# Nanobody substitutions against an HxlR-type protein

The nanobody covers a mostly helical surface that mixes aromatic and acidic side chains, along with the C-terminal tail of its target, an HTH hxlR-type domain-containing protein from Bacilli.

Target sequence, possibly one domain of the protein: MTRKIYNCENGCAVESTLQIISGRWKSVILYHLMFDGELRYNELQKFIPGITRRMVSLQLKDLETDGLIYRKVVQEKPLQVVYGMTNYGNSLKNIIELLYHWGEDFNHKNAGKLEEESLTGY

Starting nanobody: EVQLVESGGGLVQPGGSLTLSCAASGSTSRPDRMAWYRQAPGKKRELVAGISIFGYTRYMDSVKGRFTISRDNAKNSVYLQMNSLRAEDTAVYYCAARAFLGGEYAYWGQGTLVTVSS

The predicted pose of the binder on its target:
């Protein structure tokens, strides 16, 4: 099944960006590849608690299809594969940063309702 | 597992300065947020300062203008520059790290003592 990316006739550029990076775990995968470099499948699964094998595979396939990450075979026997950011994928770093900052500010405002839990990250 | 090791604590006079350091070891992933907490005897542990992987900082009100948190991504380290120290800053200072977005601080150091007295 192919993913739809809207053009200007049927959607706006903001919607296109959201469809490319949306998904429960896509931003977290991009974060790790941006900051931790090339990673194997099992390393990504380990770094993202709660992500299932199926979810990692589905998200990586979408990101690769959209040209944001690459898949590279580094050894054939036994098969060893790494994932990394393409140059095009790295252009999203500023967008991820802005989303991160907005979300942190939002979470901080809501943490005022939970001030008795001062050991959280907010 | 990630191990956090603090250093730089000690005895200093009021108005003095200290730099606390915290290095992460055993980590294969860079924490998305690191922080300094402190706990004085008989008091609750409180957030002093935090810094994100993108450099966004947050400070408790009583230390704003006096303390500066900074981060060295290459060394996976966080620092707290403490200036104009006061007696009420006396506490055990703990380094903390958050390993994934939106999670709790899962990793904590053993602490380094800062004593501000004449």
């Amino acid at each position: 099944m192919t993913r739809k990316i809207y053009n200007c006739e049927n959607g706006c550029a903001v919607e296109s960006t959201l469809q490319i990076i949306s998904g429960r775990w896509k931003s977290v995968i991009l974060y790790h590849l941006m900051f931790d470099g090339e990673l194997r499948y099992n390393e990504l699964q380990k770094f993202i608690p709660g992500i299932t094998r199926r979810m990692v595979s589905l998200q990586l396939k979408d990101l690769e299809t959209d040209g944001l990450i690459y898949r590279k075979v580094v050894q054939e026997k036994p098969l060893q594969v790494v994932y990394g950011m393409t140059n095009y994928g790295n252009s999203l770093k500023n967008i991820i940063e802005l989303l991160y900052h907005w979300g942190e500010d939002f979470n901080h405002k809501n943490a005022g309702k939970l001030e008795e839990e001062s050991l959280t990250g907010y | 597992e990630v191990q956090l090791v603090e250093s730089g604590g000690g005895l200093v006079q009021p108005g003095g300065s200290l730099t606390l350091s915290c290095a992460a070891s055993g980590s294969t992933s860079r924490p998305d947020r690191m922080a300094w907490y402190r706990q004085a005897p008989g008091k609750k542990r409180e957030l002093v300062a935090g810094i994100s992987i993108f450099g966004y900082t947050r400070y408790m009100d009583s230390v704003k203008g006096r303390f500066t948190i900074s981060r060295d991504n290459a060394k996976n380290s966080v620092y707290l520059q403490m200036n104009s120290l006061r007696a009420e800053d006396t506490a055990v200072y703990y380094c903390a790290a958050r390993a994934f977005l939106g999670g709790e601080y899962a990793y904590w150091g053993q602490g380094t003592l800062v004593t501000v007295s004449s």

All structures and binding effects here are computed, and only experiments could confirm them. Numbering is sequential along each chain, with no antibody scheme. Every substitution is in the binder and is made on the running best, initially the starting nanobody.

## T28->F and F54->L

In CDR1, T28 rests against target F47. In CDR2, F54 sits among target F35, I96, E97 and Y100.

The pair is predicted to diminish binding sharply and is dropped. No reliable pose emerges. Leucine may fill the space between the target's rings less well than phenylalanine, though added bulk at 28 could also matter.

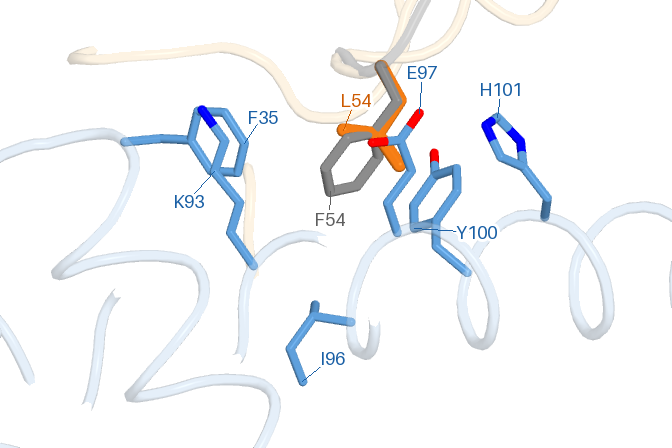
F54->L overlaid on the earlier pose near target F35, I96 and Y100, with the old side chain gray, the new orange and target residues blue. Throughout, dashed lines are the polar contacts of just the one model drawn; only those that persist from model to model count as bonds in the text.

## S52->D and A99->L

CDR2's S52 lies against target Y100, while CDR3's A99 has no lasting target contact.

This variant is predicted to boost binding and becomes the running best. D52 keeps the Y100 contact and adds a hydrogen bond to target H101, which binder F54 now touches too, while binder R58 loses target H108. A carboxylate is a good partner for histidine and plausibly explains the gain, but L99, still without steady contact, could help indirectly.

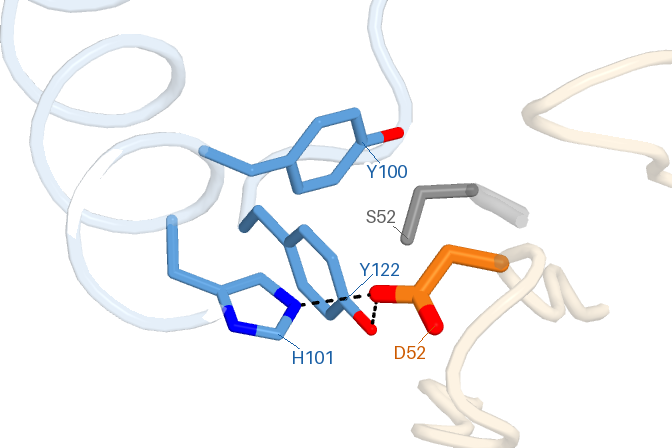
S52->D with target Y100, H101 and Y122.

## D32->Y and I53->L

D32 in CDR1 touches and hydrogen-bonds to target Y100, and I53 in CDR2 leans on target Y31 and F35.

Predicted binding diminishes greatly, so neither is kept. The model cannot place this variant with confidence. Tyrosine may crowd a site suited to a short polar group, or leucine's different branching may fit the rings poorly.

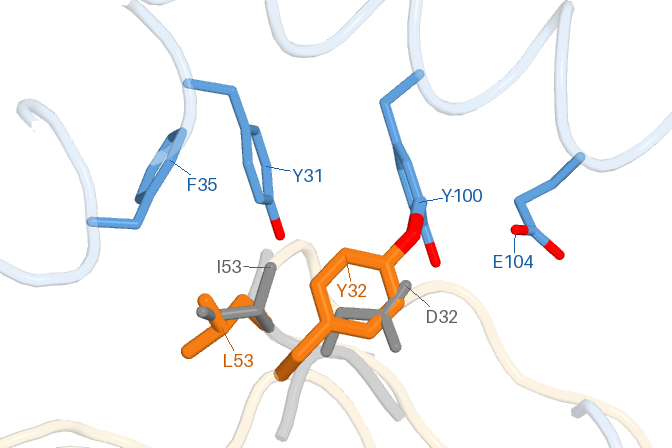
D32->Y and I53->L with target Y31, F35 and Y100.

## R98->L and Y105->D

Within CDR3, R98 forms a salt bridge with target E104 and a hydrogen bond with target Y100, while Y105 touches target T120.

Together the substitutions are predicted to diminish binding severely, and the running best stands. There is no trustworthy pose, but removing a positive charge and adding a negative one probably suits this acidic surface badly.

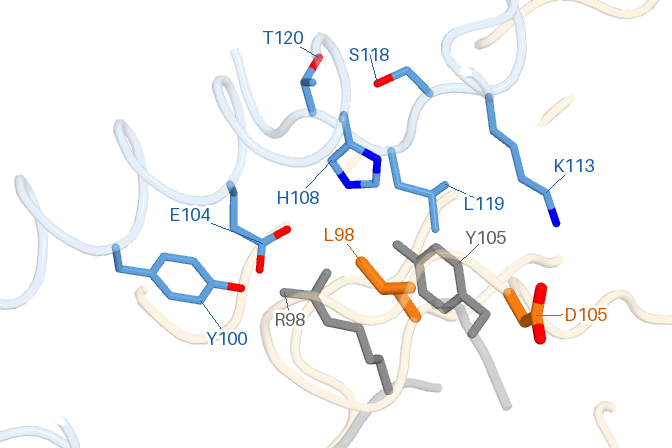
R98->L and Y105->D with target Y100, E104 and T120.

## R33->L and R98->I

CDR1's R33 and CDR3's R98 each hydrogen-bond to target Y100 and form a salt bridge with target E104. R33 also touches target Y122.

The result is strongly diminished predicted binding, with no dependable pose, so both arginines stay. Aliphatic replacements would likely leave target E104 without its charge partners.

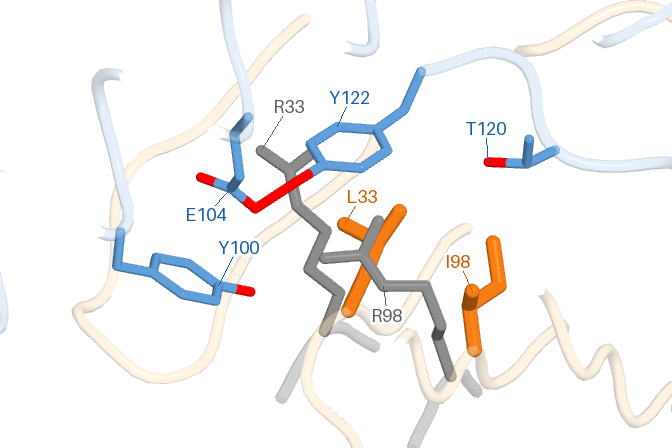
R33->L and R98->I with target Y100, E104 and Y122.

## L101->V and Y105->R

In CDR3, L101 contacts target V28 and Y105 contacts target T120.

Predicted binding is essentially unchanged, and the variant is not adopted. The binder shifts: V101 meets target F47 and P49, R105 finds no steady partner, and the binder backbone at 51 and 52 hydrogen-bonds to target Y122. Gains and losses may simply cancel.

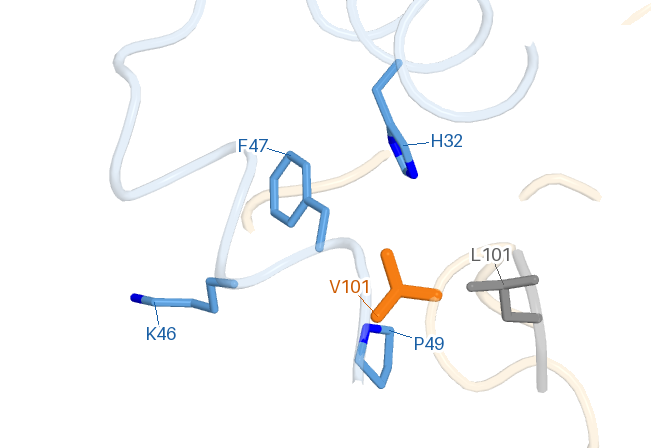
L101->V near target F47 and P49, with the old binder overlaid on the new pose.

## F54->K and F100->L

Binder F54 nestles against target F35, I96, E97, Y100 and H101. CDR3's F100 lies against target V28, Y31 and Y100.

Replacing both rings is predicted to diminish binding heavily, and the variant is discarded. It has no credible pose. The likely cost is lost aromatic packing on either side of target Y100, perhaps worsened by burying lysine's charge.

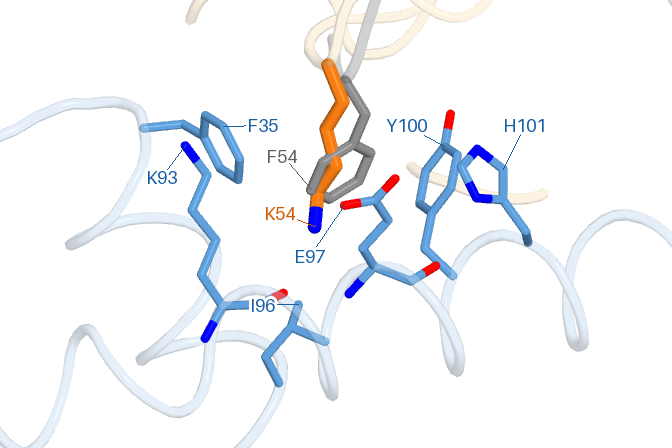
F54->K overlaid on the earlier pose, with target F35, I96 and Y100.

## D32->M and Y56->S

Binder D32 hydrogen-bonds to target Y100. CDR2's Y56 hydrogen-bonds to target E97 and covers target H101.

Modelled binding diminishes steeply, leaving the running best in place. No pose is convincing, but methionine cannot reproduce aspartate's hydrogen bonding, and serine is probably too short to reach tyrosine's partners.

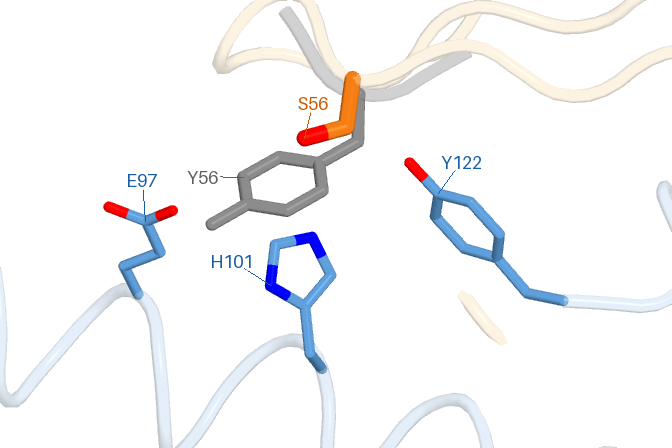
Y56->S overlaid on the earlier pose, with target E97 and H101.

## D32->Y and F54->R

Both original residues touch target Y100, D32 with a hydrogen bond and F54 within the pocket beside target F35 and I96.

This combination is predicted to diminish binding by a wide margin and is rejected. Its placement is uncertain. Both variants carrying Y32 fare badly, yet charge in a largely hydrophobic pocket is an equally plausible cause.

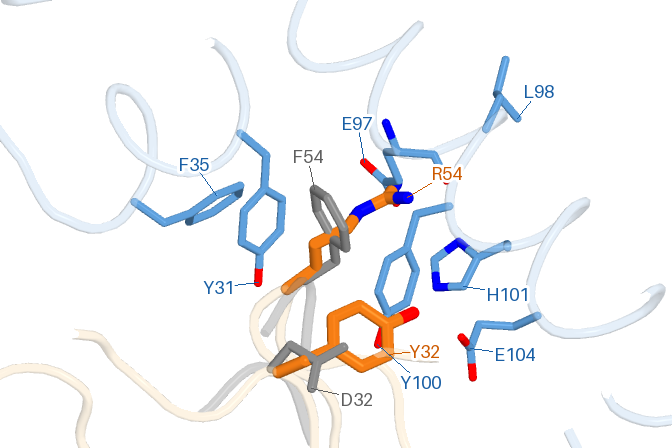
F54->R and D32->Y overlaid on the earlier pose, with target Y31, F35 and Y100.

## R30->I and Y56->R

In CDR1, R30 hydrogen-bonds to the backbone of target F35 and, through its own backbone, to target D36. Binder Y56 engages target E97 and H101.

The pair is predicted to boost binding, and both substitutions carry forward. I30 retains only the backbone bond to D36. R56 still lies on H101 and forms a salt bridge with target D105. Arginine plausibly supplies the reach that serine lacks plus a complementary charge, although its effect is not separated from that of I30.

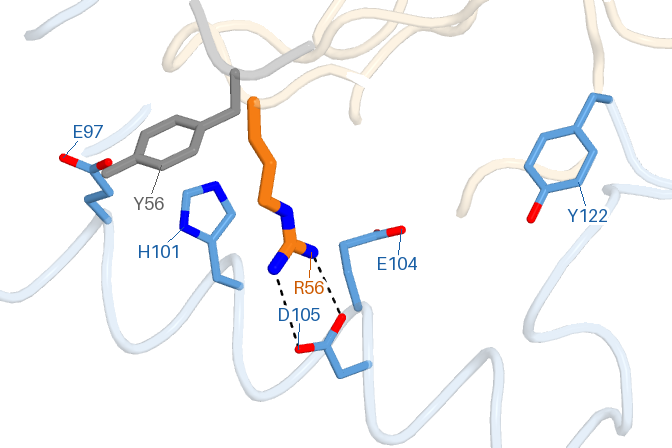
Y56->R with target E97, H101 and D105.

## S29->D and L101->P

CDR1's S29 hydrogen-bonds to target D36 and touches target F47. Binder L101 now rests on target P49.

Binding is predicted to diminish drastically, so the variant is set aside. Without a reliable pose the cause is open: D29 could repel target D36, and proline could distort CDR3.

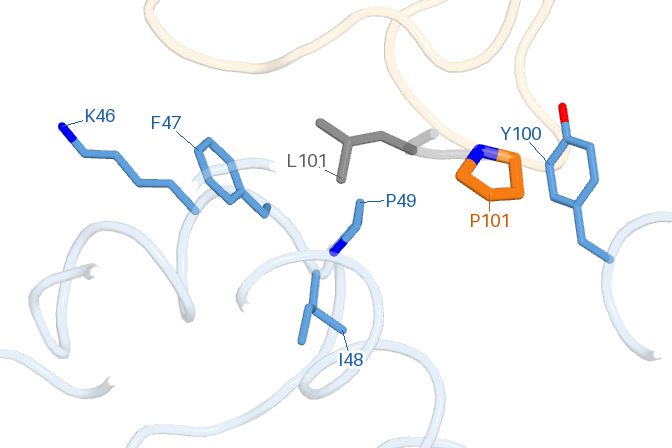
L101->P overlaid on the earlier pose, with target F47 and P49.

## L101->G and Y105->F

Binder L101 touches target P49, whereas Y105 has no persistent contact at this stage.

Here the prediction is a boost in binding, giving a new running best. G101 makes no steady contact, but F105 lies along target L119, T120 and G121 and forms a backbone-to-backbone hydrogen bond with L119. Framework Y37 picks up target S118, although binder E104 comes near the like-charged target E116.

Losing the hydroxyl may let the ring settle against the tail, and glycine may give the loop freedom to follow. Neither substitution is tested alone.

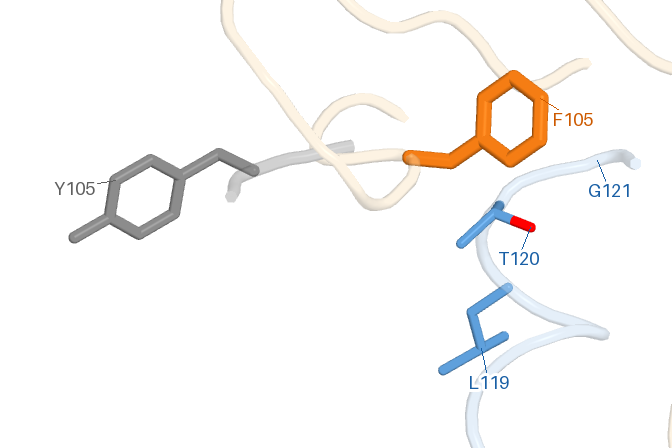
Y105->F with target L119, T120 and G121, the old binder overlaid on the new pose.

## G50->Y and F100->D

CDR2's G50 has no stable target contact, while binder F100 sits among target V28, Y31, H32 and Y100.

These changes are predicted to diminish binding greatly and are not retained. The pose moves, neither new residue holds a contact, and binder Y37 and R58 lose the tail. Aspartate is probably a poor match for this aromatic patch, and tyrosine at 50 may add crowding.

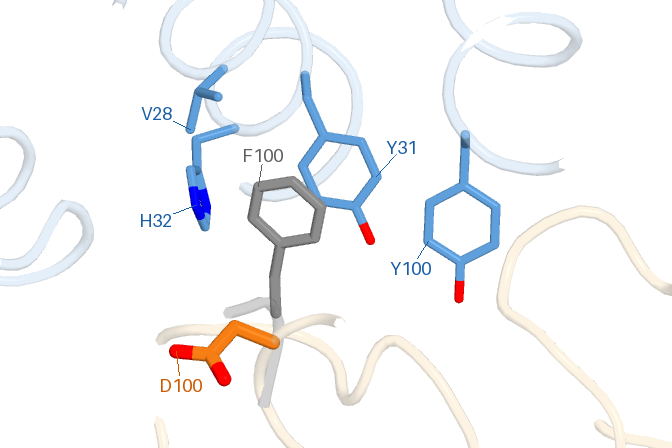
F100->D with target V28, Y31, H32 and Y100.

## T28->Q and F54->R

Binder T28 only grazes target D36, E43 and F47. Binder F54 is surrounded by target F35, K93, I96, E97, Y100 and H101.

Computed binding is much diminished, and the running best holds. No clear pose results. Since T28 is peripheral, the ring's replacement by arginine is the likelier cause.

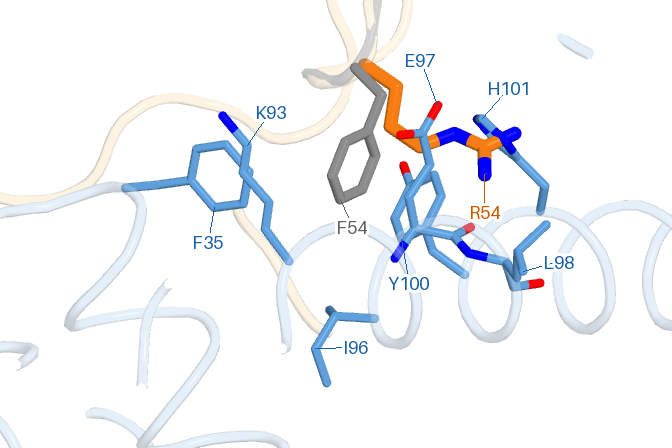
F54->R overlaid on the earlier pose, with target F35, K93, I96 and Y100.

## S29->N and R98->K

Binder S29 contacts target D36 and F47, and binder R98 pairs with target E104.

Though conservative, the substitutions are predicted to diminish binding sharply and are dropped. The model offers no dependable contacts to explain this. Geometry may matter, since asparagine is larger than serine and lysine lacks arginine's broad hydrogen-bonding group.

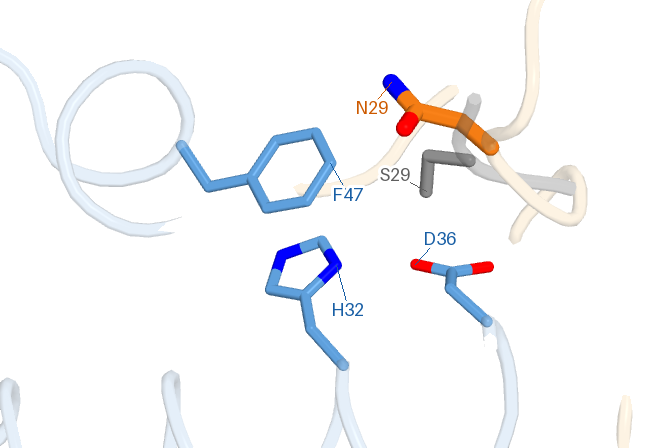
S29->N overlaid on the earlier pose, with target H32, D36 and F47.

## F54->W and R58->F

Binder F54 occupies the pocket by target F35 and Y100. Also in CDR2, R58 lies against target Y122 and hydrogen-bonds to its backbone.

The variant is predicted to diminish binding severely and is not kept. Its pose is unresolved. Tryptophan may be too large for the pocket, and phenylalanine at 58 cannot supply arginine's hydrogen bond.

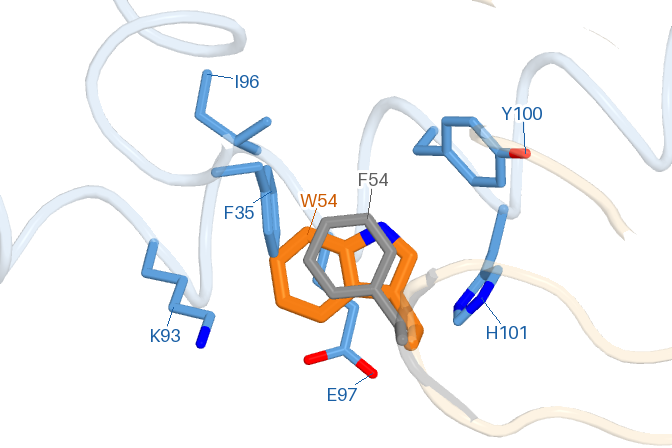
F54->W overlaid on the earlier pose, with target F35, I96 and Y100.

## R30->I, S52->D, Y56->R, A99->L, L101->G and Y105->F together

The overall best design carries these substitutions: EVQLVESGGGLVQPGGSLTLSCAASGSTSIPDRMAWYRQAPGKKRELVAGIDIFGRTRYMDSVKGRFTISRDNAKNSVYLQMNSLRAEDTAVYYCAARLFGGGEFAYWGQGTLVTVSS

Relative to the start, they are predicted to boost binding greatly, with moderate confidence in the modelled interface. In this complex, binder R56 forms its salt bridge with target E97 instead of D105.

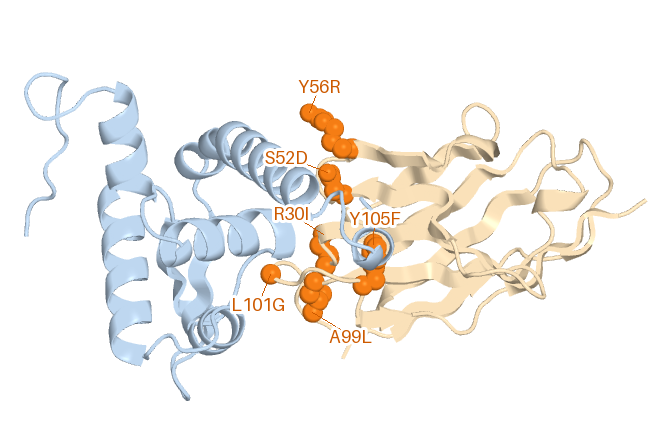
The whole final complex, with the target pale blue, the binder pale orange and side chains that differ from the start as orange spheres.

## What this target wants from a binder

The predictions favor phenylalanines at binder positions 54 and 100, with I53 alongside, covering the hydrophobic surface around target Y31, F35 and Y100. Short polar residues suit the edges: binder S29 for target D36, D32 for target Y100, and D52 for target H101. Arginines at binder 56 and 98 complement the acidic helix bearing target E97 and E104.

The target's tail is held in the model by hydrogen bonds from binder R33, Y37 and R58 and by the rings of F105 and framework W108. Binder positions 30, 99 and 101 appear more adaptable, accepting isoleucine, leucine and glycine respectively.

The predictions argue against resizing or charging the rings at 54 and 100, enlarging 29 or 32, and replacing R98, even with lysine. Because every variant changes two residues, each of these single-position preferences remains an inference.